# Substitutions in a minibinder against bacterial RNA 2',3'-cyclic phosphodiesterase

Target sequence: MKNESLKAARYFIAVKLSDEAKREIKNVFSPTSENLSGRIVPDAAMHITLKFLGELSAEKVESAKKIIIDAAAEFPPFHISLGKTGSFPAKKPKVLWAGFRKGRGELADLSKLISARALSDLGVAKDKKEFIPHITLCRLSDERVSKDFYSLRFVASFQAAKLFLIRSELHPAGAVYSDIFSCEFKKL

Starting minibinder sequence: MSAEQIRALIEMIRQKAKAGYYREEGLQFLAGLVIASGSKALVEEFEQLWRELMKHEEELDGQQ

Predicted complex (target, then binder):
Amino acid sequence: MKNESLKAARYFIAVKLSDEAKREIKNVFSPTSENLSGRIVPDAAMHITLKFLGELSAEKVESAKKIIIDAAAEFPPFHISLGKTGSFPAKKPKVLWAGFRKGRGELADLSKLISARALSDLGVAKDKKEFIPHITLCRLSDERVSKDFYSLRFVASFQAAKLFLIRSELHPAGAVYSDIFSCEFKKL
Amino acid sequence: MSAEQIRALIEMIRQKAKAGYYREEGLQFLAGLVIASGSKALVEEFEQLWRELMKHEEELDGQQ
């Protein structure tokens, strides 16, 4: 059988990290990650998700690109600084993440704008929970987390300059991510 | 491995995922079995499992 026989895919809109920020996260997180039971997010899949779109028809993929163009036209590039760690849920954690000291407001505003358009243009429901900007690091297989994880601090800053449409594809060796489209934020 | 056995594995992973405790290696192994079966029906069933798992992960990321 060819990998073409597994064709399920899902889409999301995201901001990407700089290579320097990814290196910082890897260097600081790796010692703690050796004792986790779970799925560590690879560097290539590390991003700041603004909205999950689910499965999209080809027509709706074109609509998603228009959402990105319109949203990017509303925002200048903005500064992001990495910050503290956290988990979802805070008790009995299932997802470990890295957060931000700067850029949270801009990310929240982007997510709000994109979510409204995703509902109106794609029929994608609004999220039931408040958007919390984060970078997923690990999806845990059990609730045990080293206490040291919550003490980690990341020191990196970068310019958020583009919005991306990313496709996550089902593959026998794990999820494969493809950049479908991107648009630069407007210049002031 | 028979279609019935593969479906039992799909259901086993579905139940573990409802508890939040499945392993990627198990999912990858099952994907290999499904592909090797040559069955369009099993591919569709496995893809449905994958959609359920991904939707659950998206909900855990707090965006649903």

The site on the phosphodiesterase combined a largely nonpolar patch (L6, A8, L170, P172) with a basic region (R10, R39, R139) near F52. The 64-residue binder engaged it through helices 2 and 3, while the loop before helix 2 lay against target S141 to E143. All structures and binding effects described here come from computation, not experiment. Each mutant was compared with its parent sequence, the best design up to that point.

## I35L/G62Q

Predicted affinity increased with I35L/G62Q. In helix 2, L35 kept the contacts of isoleucine with target L6 and P172 and also reached S5. At the end of helix 3, where glycine had only grazed the target, Q62 hydrogen-bonded to target D127. Either substitution could have supplied the gain, and both were carried forward.

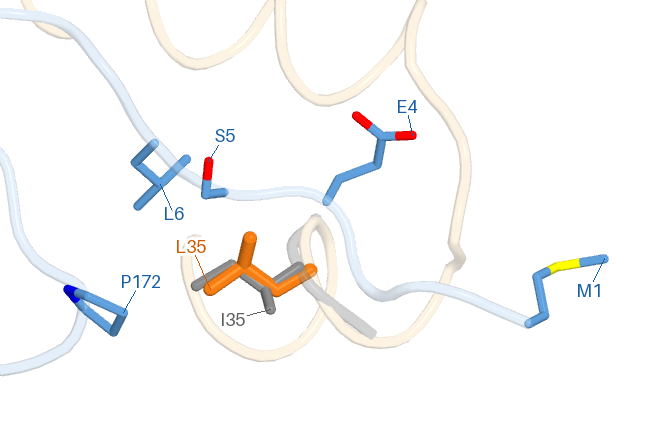
I35L near target S5, L6 and P172, with the old side chain in gray, the new one in orange and target residues in blue. In every panel, a dashed line is a polar contact in that particular model; a bond that most other predictions lack is treated as absent in the text.

## W50L

The W50L mutant was predicted to bind much more tightly and became the parent sequence. In helix 3, tryptophan had spanned target A8 to R10, E169 and L170, whereas leucine met only K7 and L170. Binder L27 and F46 now reached target P172, and binder L53 reached target L170. The smaller side chain may have let its neighbors settle onto the nonpolar patch.

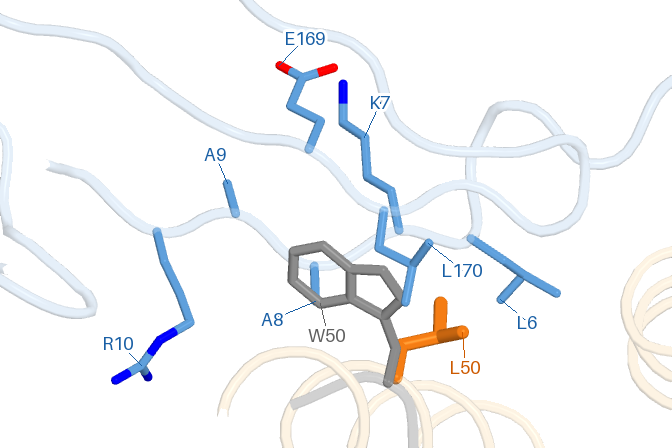
W50L among target K7, A8, R10, E169 and L170.

## F46R/K55E/E57D

F46R/K55E/E57D, all in helix 3, ranked far lower. Phenylalanine had rested against target L6 and P172, but arginine only brushed P172. Binder E55 gained a salt bridge to target R10, and the shorter D57 paired with target R39 instead of R139. Putting a charge on the nonpolar patch was a plausible cost, though it was not tested alone.

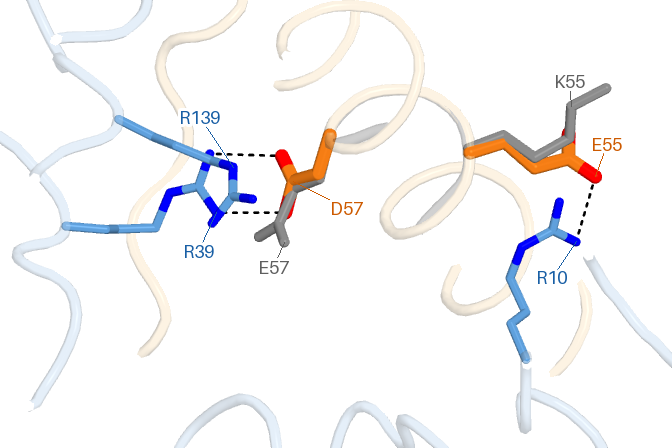
E57D and K55E with target R10, R39 and R139.

## Y21L/D61P/Q62M

Predicted affinity decreased with Y21L/D61P/Q62M. In the loop, L21 still met target S141 and added E143. Proline at 61 lay against target F88 and H134, giving up the aspartate's hydrogen bond to T136 and salt bridge to R139. M62 touched target D127 without hydrogen-bonding to it. The lost polar bonds, or proline's tendency to disrupt a helix, could explain the decline.

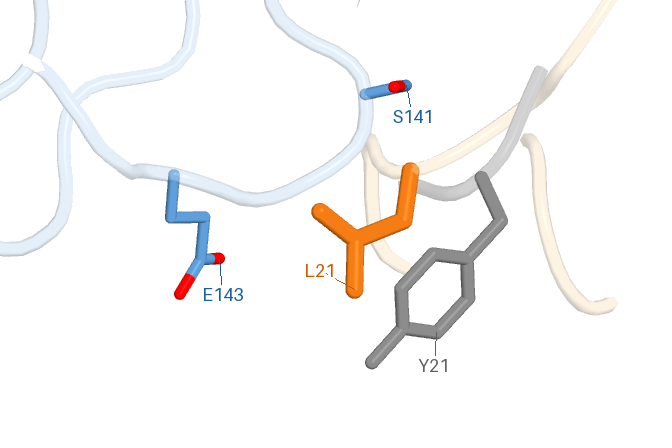
Y21L beside target S141 and E143.

## Y22R/E58F

By the model, Y22R/E58F was far less likely to bind. In the parent sequence, loop residue Y22 lay against target R39, and E58 in helix 3 formed a salt bridge with target R10. The mutant could not be placed reliably, so its contacts are unknown. Adding a positive charge and removing a negative one probably suited this basic surface poorly.

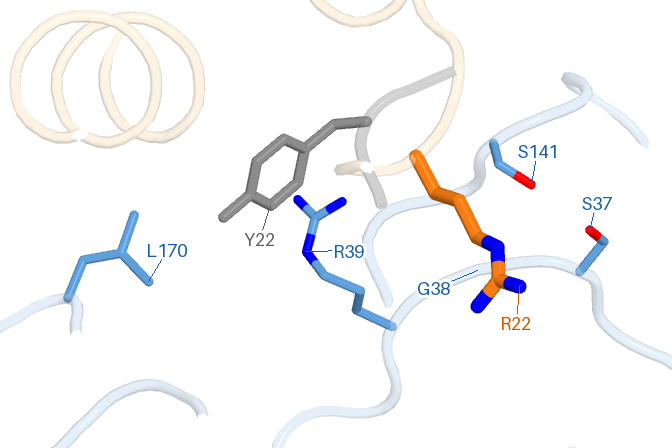
Y22R with target S37, R39 and S141.

## L35I/L53I/Q62M

L35I/L53I/Q62M ranked higher and became the parent sequence. The restored I35 still met target L6, and I53 in helix 3 still met target L170. M62 lost the hydrogen bond to target D127 but lay against both D127 and F52, an aromatic partner suited to methionine. Binder Y21 also gained a hydrogen bond to the backbone of target K92. No single substitution could be credited.

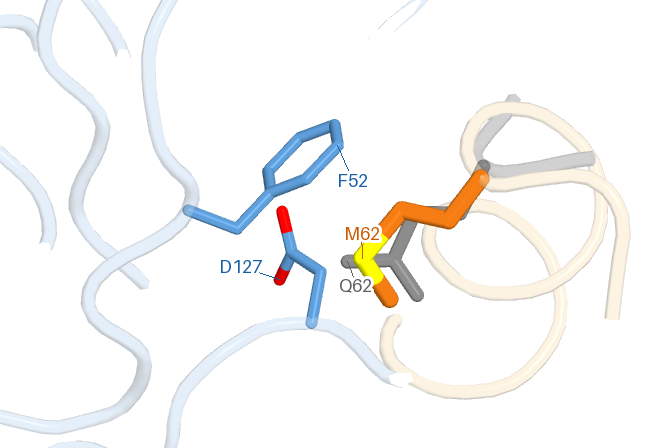
Q62M beside target F52 and D127.

## G20N/F46Y/L50G

Predicted affinity fell sharply with G20N/F46Y/L50G. Loop residue N20 gained a hydrogen bond to the backbone of target L140. However, Y46 lost the close fit of phenylalanine against target L6 and P172, and G50 left target K7 and scarcely reached L170. Poorer coverage of the nonpolar patch, perhaps with a helix loosened by glycine, likely outweighed the new bond.

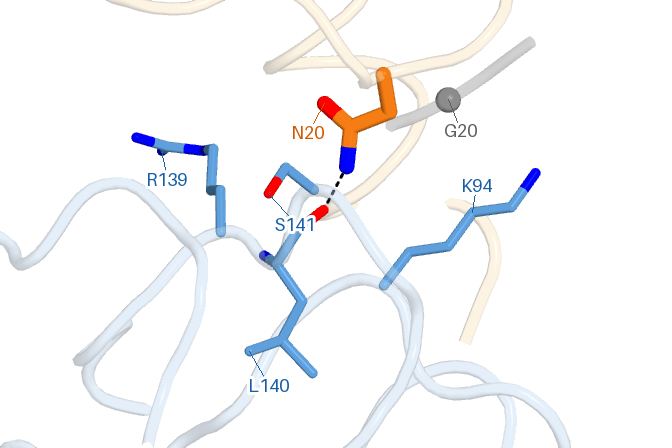
G20N near target K94, L140 and S141.

## I53Y

I53Y was predicted to bind much more weakly. Tyrosine kept the contact with target L170, but binder Y21 lost its hydrogen bonds to the backbone of target K92 and P93. The larger ring may have shifted how the binder sat, suggesting limited room at position 53.

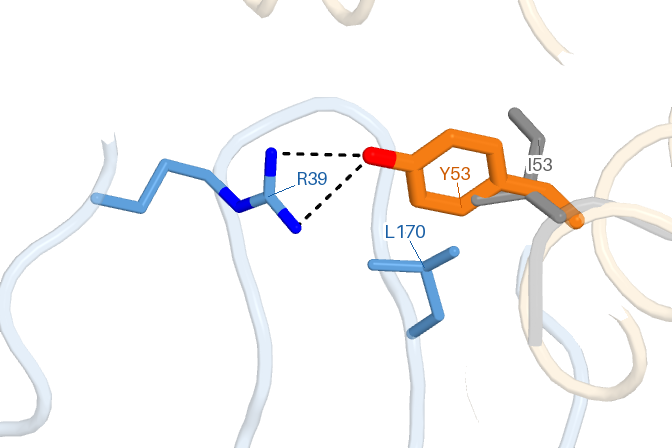
I53Y with target R39 and L170.

## R23N/V43H/L50Y

The R23N/V43H/L50Y mutant ranked far below the parent sequence. In the loop, N23 lost the arginine's hydrogen bond to target S37. In helix 3, H43 only skimmed target L6, where valine had made close contact, and Y50 met target A8 and L170 instead of K7 and L170. A penalty for aromatic bulk at 50 would agree with W50L, but the other substitutions may have contributed.

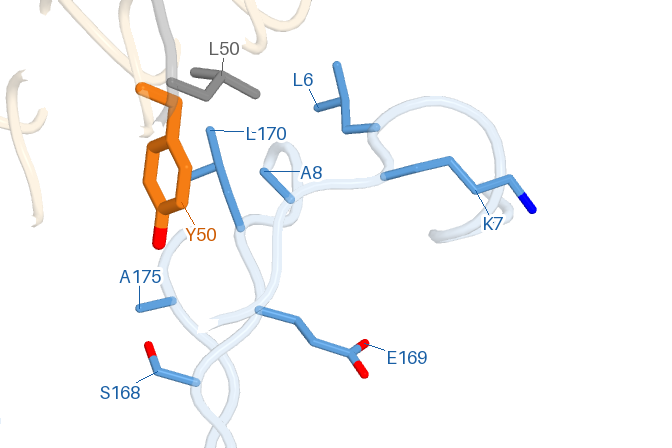
L50Y among target K7, A8 and L170.

## Q28P/D61Y/Q64E

Q28P/D61Y/Q64E greatly decreased predicted affinity. P28 kept target P172 but lost A173, and it may have distorted helix 2. Y61 spread over target F52, V95, H134 and T136, yet offered R139 a hydrogen bond in place of a salt bridge. The terminal E64 reached target P89. The broader aromatic contact apparently could not offset the lost charge, the proline, or both.

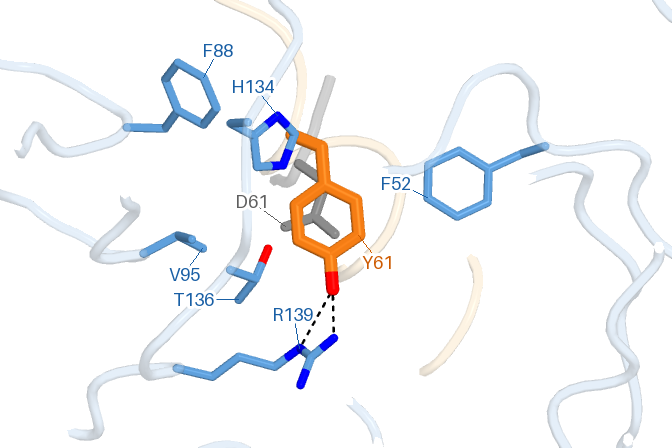
D61Y among target F52, V95, H134, T136 and R139.

## E58D

E58D was predicted to bind more weakly. Like glutamate, aspartate touched target R10 and F52 and formed a salt bridge with R10, although binder M54 lost contact with target E169. These contacts do not clearly explain the result; the shorter side chain may have paired with less favorable geometry.

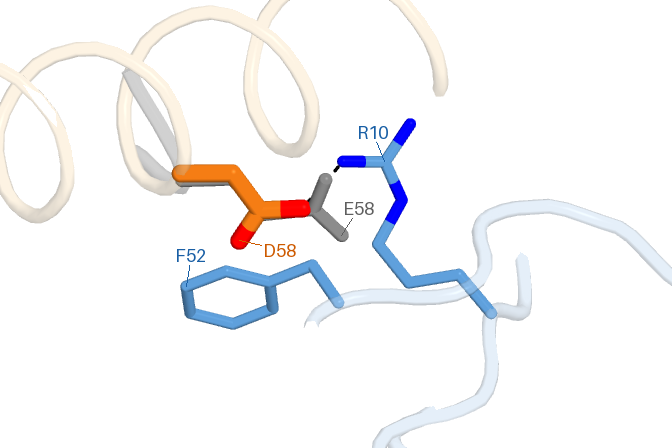
E58D beside target R10 and F52.

## Y21V

Y21V left predicted affinity about unchanged, and the parent sequence was kept. Tyrosine had hydrogen-bonded to the backbone of target K92 and P93 and lain along L140 to E143, whereas valine made only glancing contact with S141. The tyrosine's extensive contacts thus seemed to add little, or were offset as binder Y22 met target R39.

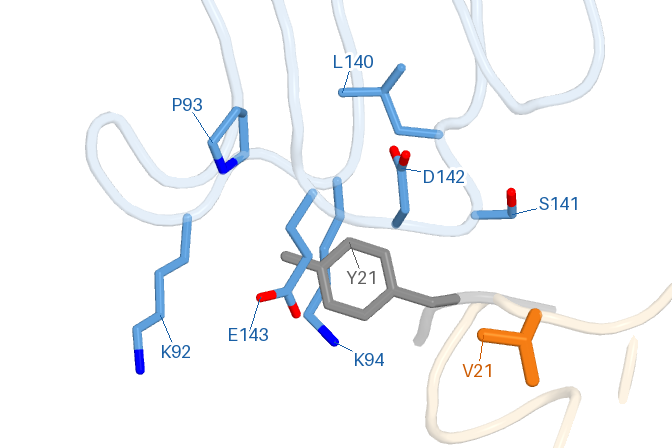
Y21V with target K92 to K94 and L140 to E143.

## L27F

The model made L27F far less likely to bind. This helix 2 position touched target P172 with either side chain, while binder E24 lost contact with target R39. That small difference hardly accounts for so large an effect, though the ring may have been too bulky for the space.

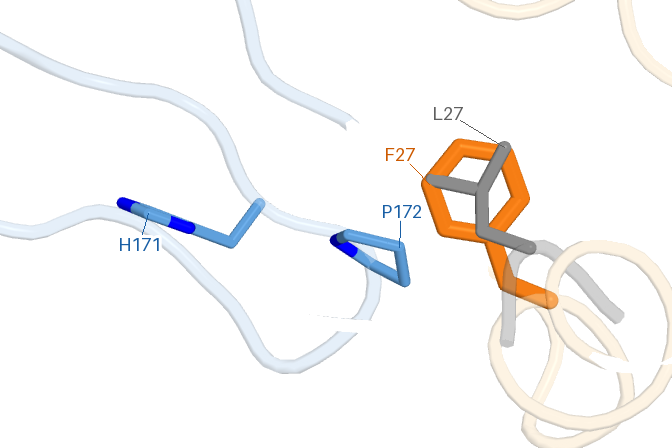
L27F beside target H171 and P172.

## G20P/Y21F/E24N

G20P/Y21F/E24N ranked lower. P20 and F21 both met target S141, but phenylalanine lacked the tyrosine's hydrogen bonds. N24 exchanged a salt bridge with target R39 for a hydrogen bond to the backbone of target A173. Since position 21 had tolerated valine, the lost charge or a loop stiffened by proline seemed the likelier cause.

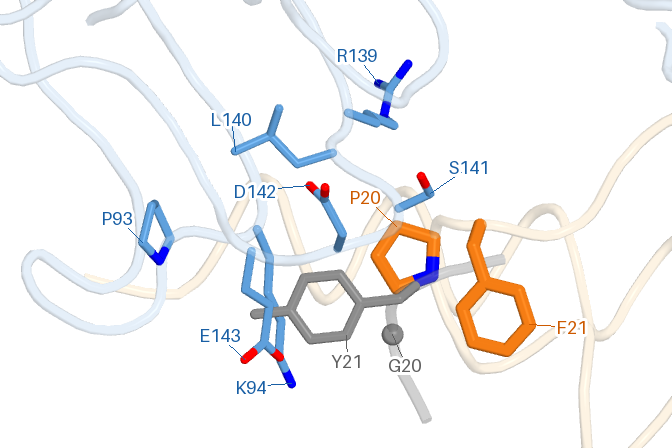
Y21F and G20P near target P93, K94 and S141.

## Y21F/E57A/E58D

Predicted affinity decreased steeply with Y21F/E57A/E58D. F21 again retained only target S141, and D58 kept its salt bridge to target R10. Alanine at 57 removed the salt bridges to target R39 and R139. As the other substitutions had each appeared in milder declines, losing this acid probably mattered, although E57A was not tested alone.

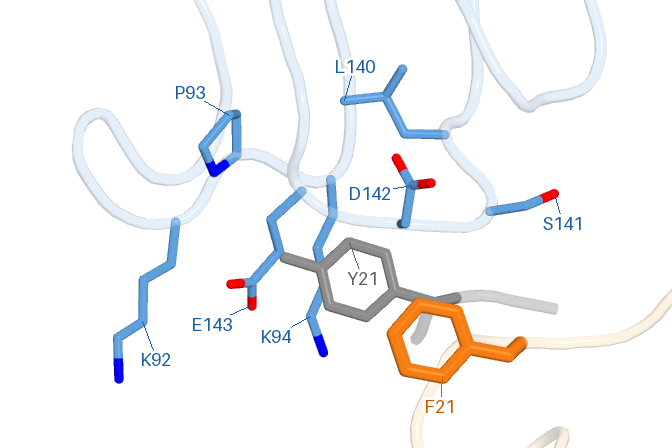
Y21F with target K92, P93, S141 and E143.

## Y21N/Q28M/E47Q

Y21N/Q28M/E47Q ranked about level with the parent sequence and was not carried forward. N21 touched only target S141, and M28 preserved the contacts with target P172 and A173. In helix 3, Q47 hydrogen-bonded to the backbone of target S5 rather than L6, an interaction that needs no charge. These positions appeared tolerant, unless opposing effects cancelled.

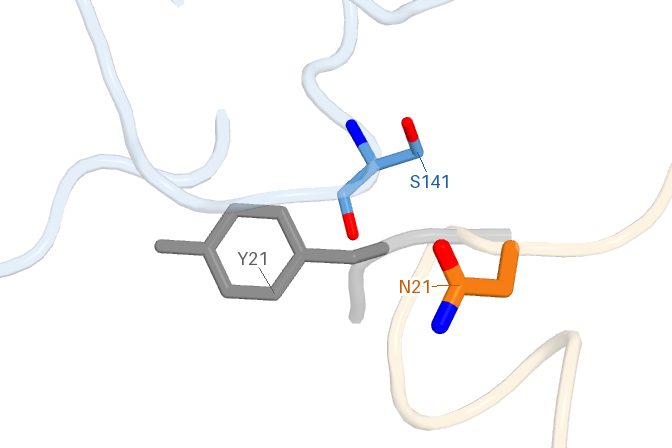
Y21N near target S141, with the old binder laid onto the new pose.

## M54Q

M54Q was predicted to bind far more weakly. Methionine in helix 3 had bridged the target strands carrying A8 to R10 and S168 to L170. Glutamine gained a hydrogen bond to the backbone of target S168 but lost contact with A9 and E169. Burying a polar amide there probably cost more than the bond returned.

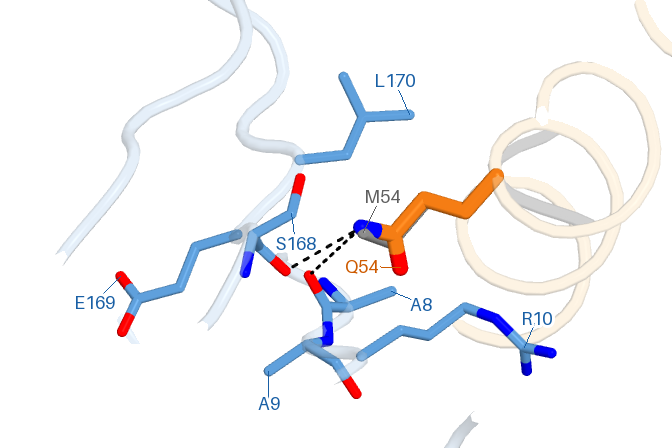
M54Q between target A8 to R10 and S168 to L170.

## Final sequence and preferences of the target

The best design was the L35I/L53I/Q62M mutant. It differed from the start by W50L/L53I/G62M and ranked far higher.

Final sequence: MSAEQIRALIEMIRQKAKAGYYREEGLQFLAGLVIASGSKALVEEFEQLLREIMKHEEELDMQQ

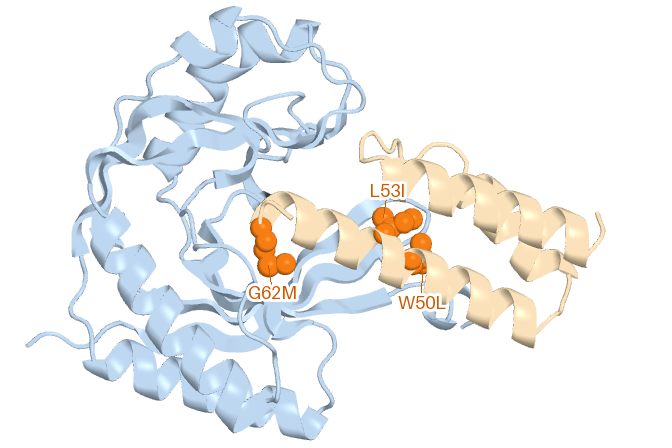
The final complex, with the target in pale blue, the binder in pale orange and side chains that differ from the start as orange spheres.

The predictions favored medium-sized nonpolar side chains against target A8, L170 and P172. Single substitutions supported binder L27, L50, I53 and M54, and argued against aromatic bulk at 27, 50 and 53 or a polar amide at 54. Combined mutants also suggested keeping binder V43 and F46 against target L6.

Opposite target R10, R39 and R139, the predictions favored acids: binder E57, E58, D61 and possibly E24. Only the preference for glutamate over aspartate at 58 was isolated. Binder position 21 was permissive despite its many contacts, and 28 and 47 appeared to accept methionine and glutamine, respectively. Mutants that removed acids from the basic region, or put proline or glycine into the interface helices, consistently ranked lower.